User: The target is a YjcQ family protein from Bacillota: MNRKRAMYALLREIERGNEPTFKDFGLTNEMFGEIVELAMNEKLIADAIVKRAGCGNKVIYVILSNAKITMRGLDYLEENSALKKAYKGVKEIISWIH
The starting nanobody, numbered sequentially along its chain, is: QVQLQESGGGLVQAGGSLRLSCAASGTISSFFASGWYRQAPGKEREFVATIITGGYTNYADSVKGRFTISRDNAKNTVYLQMNSLKPEDTAVYYCAVGDNYLNEKSLRADYWGQGTQVTVSS

Predicted complex (target, then binder):
């Protein structure tokens, strides 16, 4: 899985006001949660929720309903503008990142 | 492509119990989340309970300790056991499934049922 393309797709869909799911990315819930956490830790988005619990501290769920792109996230999209032409939208994420 | 049909609603006295069932025409285990919502006349649809793959459950504060959600993947059915019913529980109850987590903050289900009326008399 191409993590840079996955990050770009995540940020673009959040910037558009959409709520993508782990299935839109063809990822496990754990891998999707890791990408969302990275985006939050890098301050590219705000107000996402990644719930972890249990012995393995595994991802239980991800909530993007209140997620917002930040100014740094917008800068990220602009700095990676070469991906803009390649990214075709939510229905094409799986083929683009895998 | 998935159709959901609720059953088990009806009229019950306060303090009573009902068990709602939601039968799916497709494979219910293929969805991450299943849940129940309800809508009283003149009010917005509100979250009641959710269950996800792996068995994690969550409930609205107003029903915690009284309602229990469960899912039987072999029977392709989601249940809501409602105990200690109150007049405030009167509503149309809707079954929902989706790949988004279902709670009070996320109302984006992929499929909704038609609803079943629950009426709790005082």
């Amino acid at each position: 899985m191409n993590r840079k393309r996955a990050m770009y797709a995540l940020l673009r869909e959040i910037e558009r006001g959409n709520e993508p799911t782990f299935k839109d990315f063809g990822l496990t819930n754990e891998m999707f949660g890791e990408i969302v956490e990275l985006a939050m830790n890098e301050k590219l988005i705000a107000d996402a929720i990644v719930k972890r619990a249990g012995c393995g501290n595994k991802v239980i769920y991800v909530i993007l309903s209140n997620a917002k792109i930040t100014m740094r996230g917008l800068d990220y999209l602009e700095e990676n503008s070469a991906l803009k032409k390649a990214y075709k939208g939510v229905k094409e994420i799986i083929s683009w990142i895998h | 492509q998935v159709q959901l049909q609720e059953s088990g609603g009806g009229l019950v006295q306060a303090g009573g119990s009902l068990r709602l069932s939601c039968a799916a025409s497709g494979t219910i285990s293929s969805f991450f989340a299943s849940g129940w919502y309800r809508q009283a006349p003149g009010k917005e649809r509100e979250f009641v309970a959710t269950i996800i793959t792996g068995g994690y459950t969550n409930y609205a504060d107003s029903v915690k300790g009284r309602f229990t959600i469960s899912r039987d993947n072999a029977k392709n059915t989601v249940y809501l056991q409602m105990n200690s019913l109150k007049p405030e529980d009167t509503a149309v109850y809707y079954c929902a499934v989706g790949d988004n987590y279902l709670n009070e903050k996320s109302l984006r289900a992929d499929y909704w049922g038609q609803g079943t009326q629950v009426t709790v008399s005082s």

Reply: All structures and outcomes here are computed predictions, not laboratory measurements.

User: What does the edit Y101L do?

Reply: The binder's Y101, in CDR3, rests against target Y61 and I63. The candidate is inferior by the score, with no reliable placement on the target. Leucine may be too small to replace the ring.

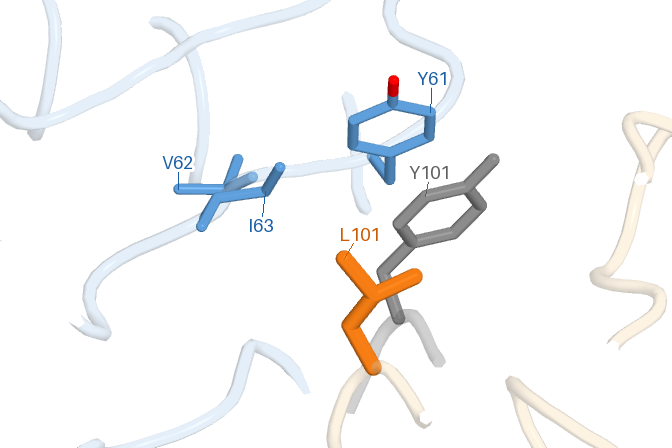
Y101L near target Y61, V62 and I63, with the old side chain gray, the new one orange and target residues blue. Throughout, dashed lines are the polar contacts of just the one model drawn; the discussion ignores those that don't recur across predictions.

User: And F32L together with Y101L?

Reply: F32, in CDR1, nestles against target F22, N29 and Y61, sharing that last partner with Y101. This pair also scores as inferior, and its position is uncertain. Both aromatic rings are gone, but the effect of F32L alone is unknown.

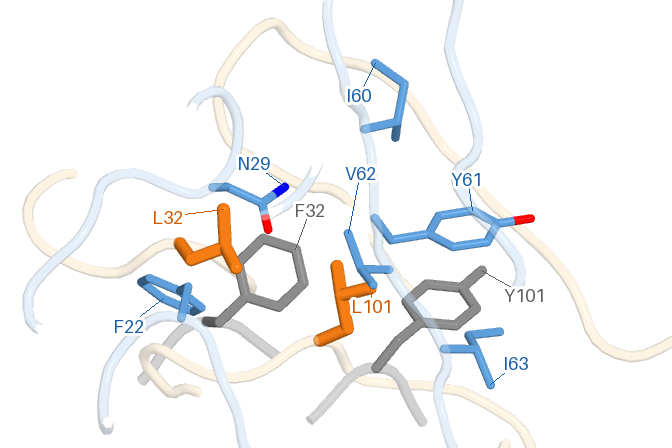
F32L and Y101L near target F22, N29, Y61 and I63.

User: What about F31L, F32W and I52L?

Reply: Alongside F32's contacts, F31 grazes target K23, and I52 in CDR2 meets target I60. The score rates the combination inferior, and no dependable pose emerges. All three stay hydrophobic, so shape may matter.

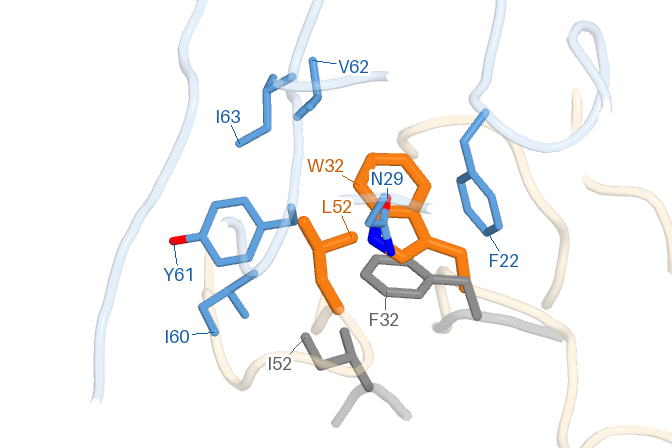
F32W and I52L near target F22, N29, I60 and Y61.

User: How do S30A, F32M and D99S fare?

Reply: Besides replacing F32, these alter S30 in CDR1, whose backbone hydrogen-bonds to target K23, and D99 in CDR3, which touches target T21 and forms a salt bridge with K23. The result is inferior by the score, with uncertain docking. Losing the ring or the charge could explain it.

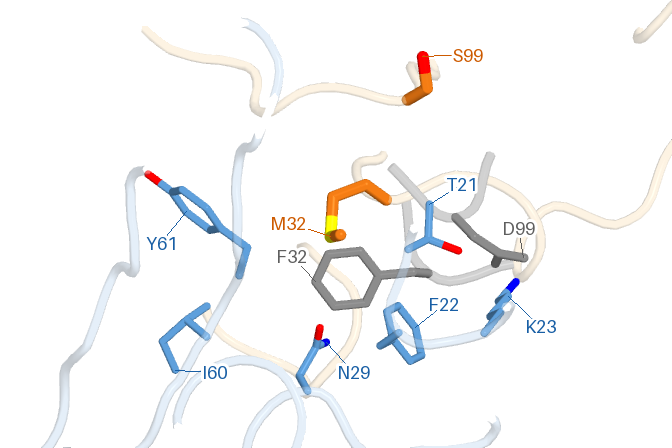
F32M and D99S near target T21, F22, K23 and Y61.

User: Suppose I52L comes with N103I?

Reply: I52 lies against target I60, while N103 in CDR3 only brushes target I63. By the score, this candidate is inferior. It has no trustworthy pose to show which edit is responsible.

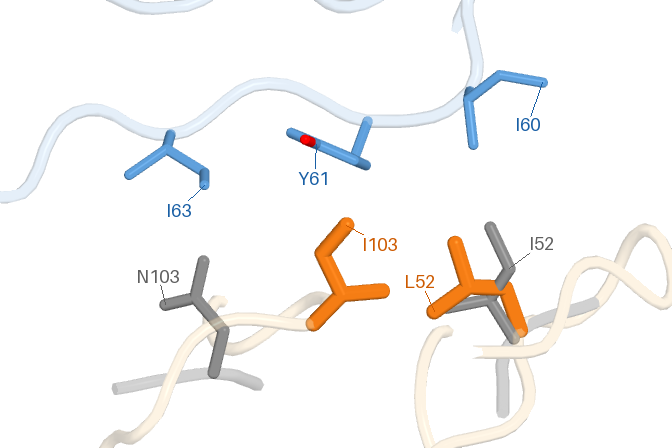
I52L and N103I near target I60, Y61 and I63.

User: And N103D alone?

Reply: It adds negative charge at that light contact with target I63. The candidate comes out inferior by the score and cannot be placed reliably. A carboxylate may be unwelcome beside a hydrophobic side chain.

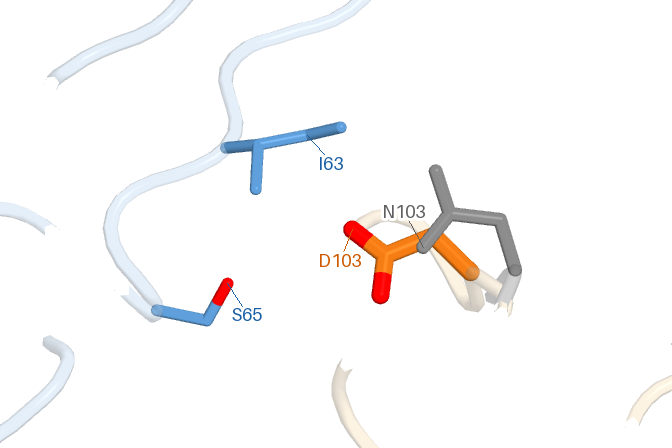
N103D, overlaid on the earlier design's pose, near target I63 and S65.

User: What happens with D99F?

Reply: D99 contacts target T21 and pairs with K23. The score judges phenylalanine inferior here, and the pose is unsettled. A nonpolar ring cannot balance the lysine's charge, which probably matters.

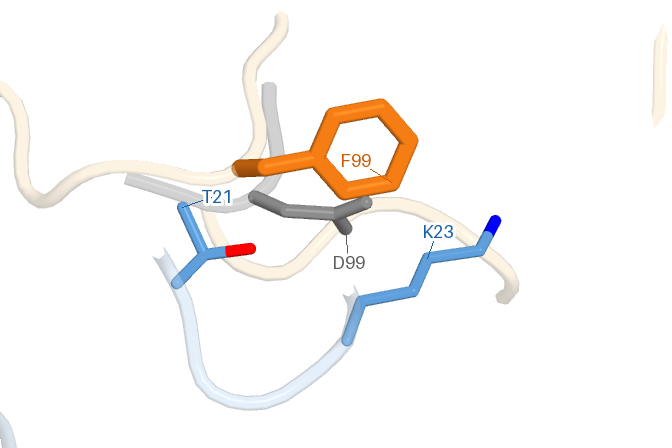
D99F near target T21 and K23.

User: What about D99K with K105F?

Reply: D99 is the acidic partner of target K23, and K105 in CDR3 skims target S65 and N66. Together the edits are inferior by the score, leaving the docking unclear. Facing lysines could repel, though K105F may contribute too.

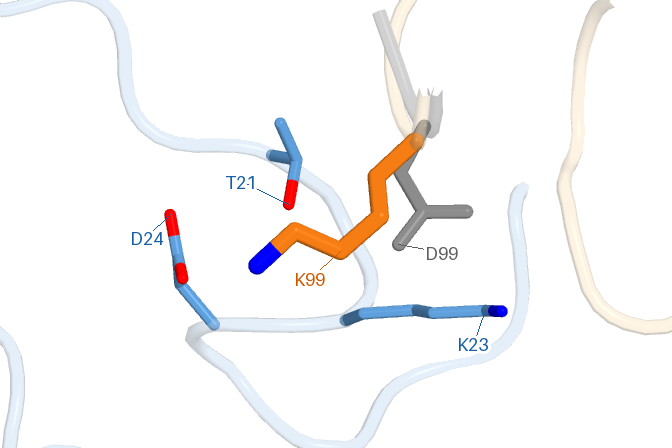
D99K, overlaid on the earlier design's pose, near target T21, K23 and D24.

User: How about Y56Q, N100T and K105E?

Reply: Y56, in CDR2, leans on target I60 and Y61. In CDR3, N100 lightly touches target E19, P20 and T21, and K105 grazes target S65 and N66. The trio scores as inferior, without a credible pose. Losing Y56's ring is one possible cause.

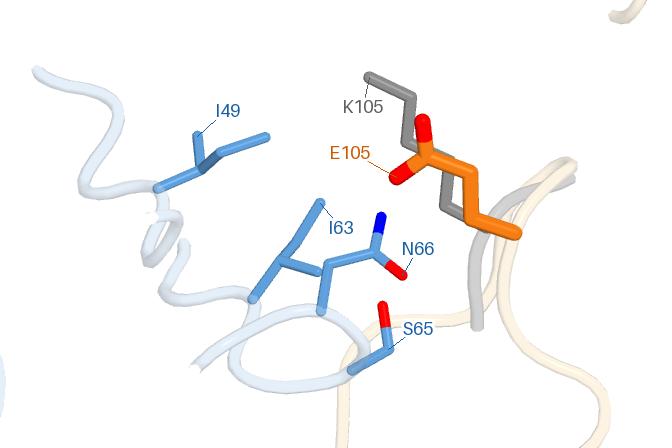
K105E, overlaid on the earlier design's pose, near target I63, S65 and N66.

User: And D99A with R108Q?

Reply: Both CDR3 residues make salt bridges, D99 with target K23 and R108 with target E19. This candidate is inferior by the score, and its placement is doubtful. Neither replacement is charged, so both pairings are presumably lost.

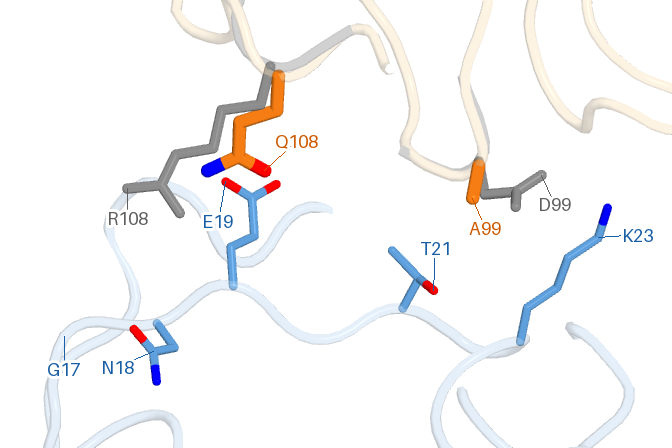
D99A and R108Q, overlaid on the earlier design's pose, near target E19, T21 and K23.

User: What does D99N do?

Reply: It swaps the carboxylate facing target K23 for a similarly sized amide. The score finds it inferior, with no settled pose. Since the shape hardly changes, the charge itself appears important.

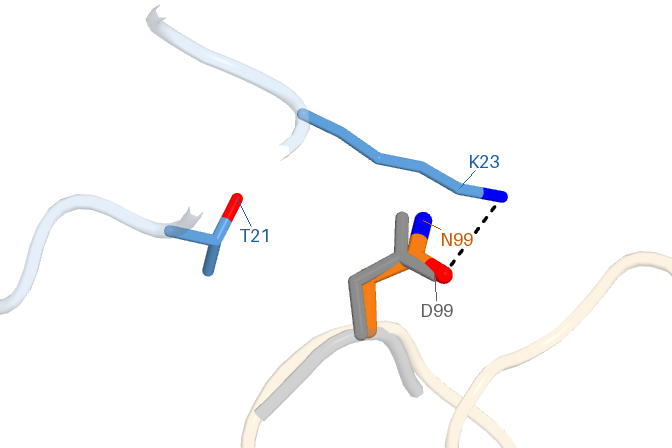
D99N near target T21 and K23.

User: And N100D?

Reply: N100 sits loosely by target E19, P20 and T21. Aspartate is inferior by the score, and the docking is unreliable. Repulsion from target E19 is a plausible reason.

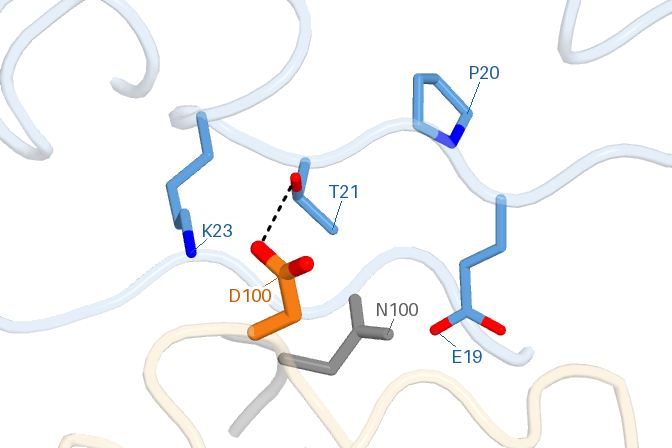
N100D near target E19, P20 and T21.

User: What about D99L?

Reply: This puts a hydrophobic side chain where D99 meets target T21 and K23. On the score it is inferior, again with an uncertain pose, so the starting design remains the baseline. Like every other replacement tried here, leucine lacks a negative charge for K23.

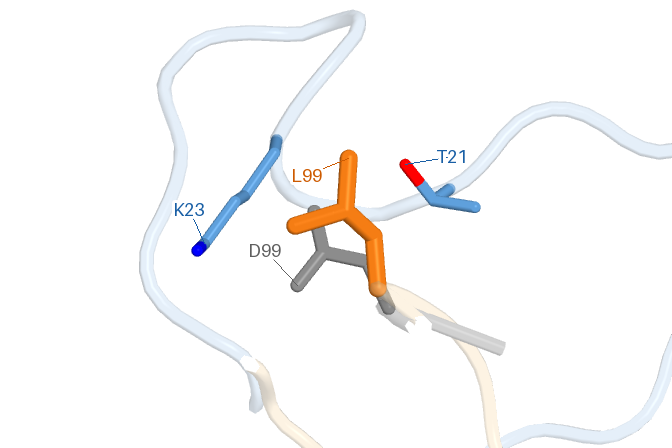
D99L, overlaid on the earlier design's pose, near target T21 and K23.

User: How does N100R fare?

Reply: N100 makes only glancing contact with target E19, P20 and T21. This candidate is superior by the score and becomes the baseline. R100 lies against target E19 and T21, hydrogen-bonds to E19's backbone and forms a salt bridge with its side chain. Arginine's reach and positive charge likely suit this acidic spot, consistent with the N100D result.

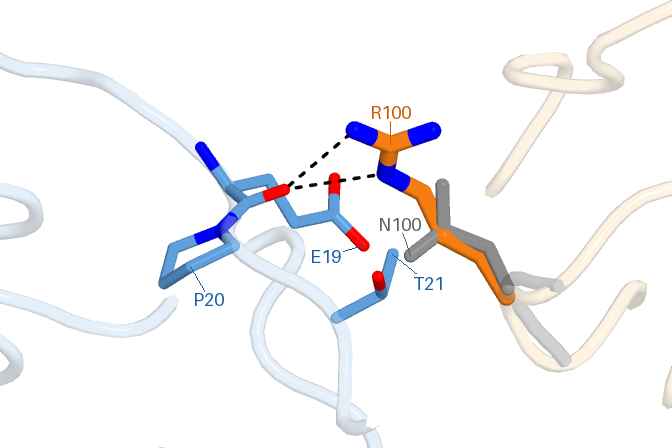
N100R near target E19, P20 and T21.

User: What do A33S, L102F and N103H do on that baseline?

Reply: A33 in CDR1 and L102 in CDR3 have no lasting target contact, and N103 just brushes target I63. The score rates this candidate far superior, so all three edits join the baseline. H103 settles against target I63 and hydrogen-bonds to S65, while S33 and F102 still make no stable contact. Histidine's flat, polar ring may suit both neighbors, but its share of the gain cannot be separated.

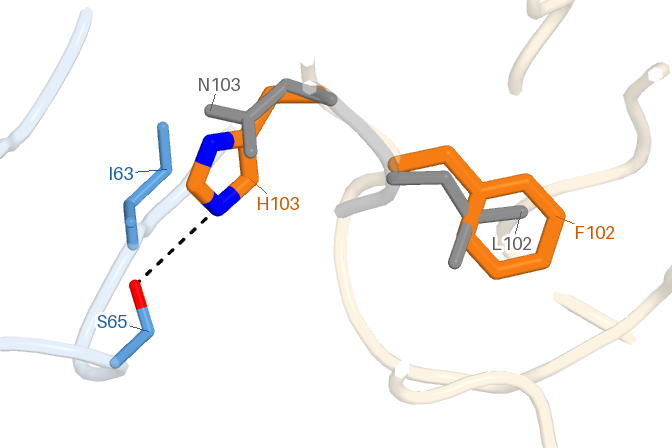
N103H and L102F near target I63 and S65.

User: And S30T with N58D?

Reply: S30 hydrogen-bonds through its backbone to target K23, and N58 in CDR2 has no persistent target contact. The pair is superior by the score, and both edits are carried forward. T30 keeps the same bond and D58 gains no steady partner, so the contacts do not explain the improvement.

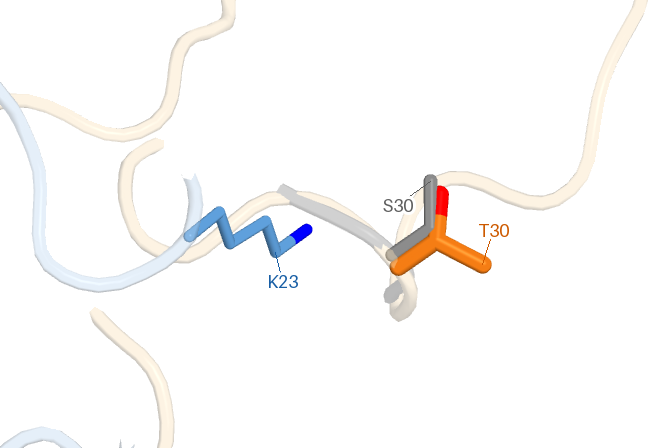
S30T near target K23.

User: What about F32N with R100Y?

Reply: F32 sits against target F22, N29 and Y61, and R100 makes a salt bridge and a backbone hydrogen bond with target E19. By the score, this candidate is far inferior, and the baseline stays. Binder N32 retains only target F22. Y100 still touches target E19 and T21 but makes neither bond. Elsewhere, binder D99 loses target T21, and binder Y56 gains a hydrogen bond to target K51. Reduced aromatic packing and the missing charge pair could both contribute.

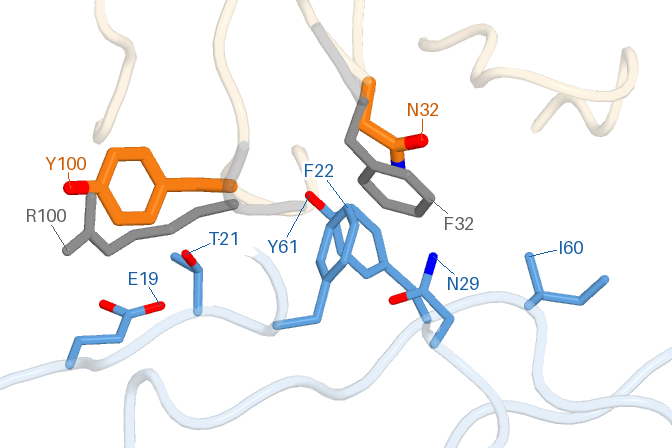
F32N and R100Y near target E19, T21, F22, N29 and Y61.

User: What does Y101L do on the current baseline?

Reply: Y101 still rests on target Y61 and I63. The edit scores as far inferior and is not kept. L101 touches the same residues, and binder I52 gains contact with target Y61, so lost partners do not explain the drop. Tyrosine's broad ring may fit this surface more closely, which would account for both results with this single edit.

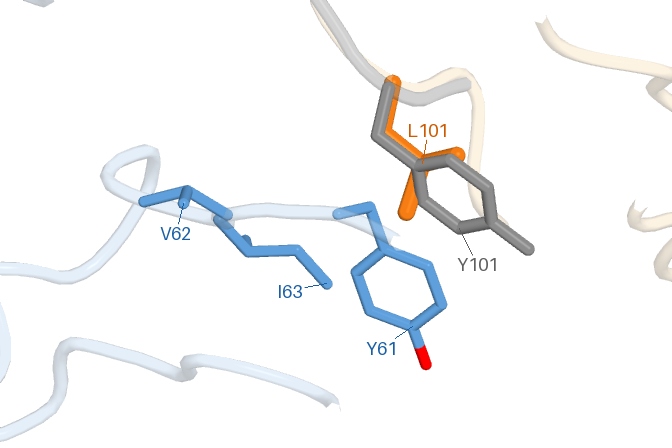
Y101L near target Y61, V62 and I63.

User: Which design is best overall?

Reply: It carries S30T, A33S, N58D, N100R, L102F and N103H. It is far superior to the start by the score, and its interface is predicted with confidence.

Its sequence is: QVQLQESGGGLVQAGGSLRLSCAASGTISTFFSSGWYRQAPGKEREFVATIITGGYTDYADSVKGRFTISRDNAKNTVYLQMNSLKPEDTAVYYCAVGDRYFHEKSLRADYWGQGTQVTVSS

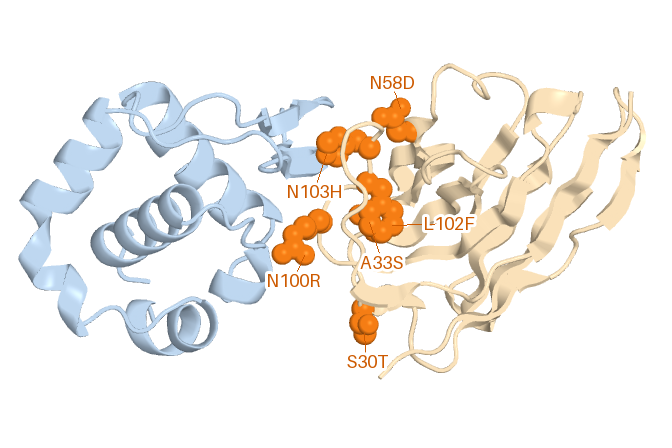
The whole final complex, with the target pale blue, the binder pale orange and side chains that differ from the start as orange spheres.

User: What does this target want from a binder?

Reply: The predictions favor complementary charges: an acid at binder position 99 for target K23, and arginine at 100 for target E19, which binder R108 also engages. The backbone at binder position 30 adds a hydrogen bond to K23.

They also favor aromatic and hydrophobic cover for the target strand bearing I60, Y61 and I63. Binder Y101 has the clearest support. F32, which also reaches target F22 and N29, appears useful, as do I52 and Y56, though these change only alongside other edits. At binder position 103, histidine offers both packing against target I63 and a hydrogen bond to S65, but its benefit is likewise not isolated.

The predictions argue against removing the negative charge at 99, placing aspartate at 100 or 103, and trading the ring at 101 for leucine.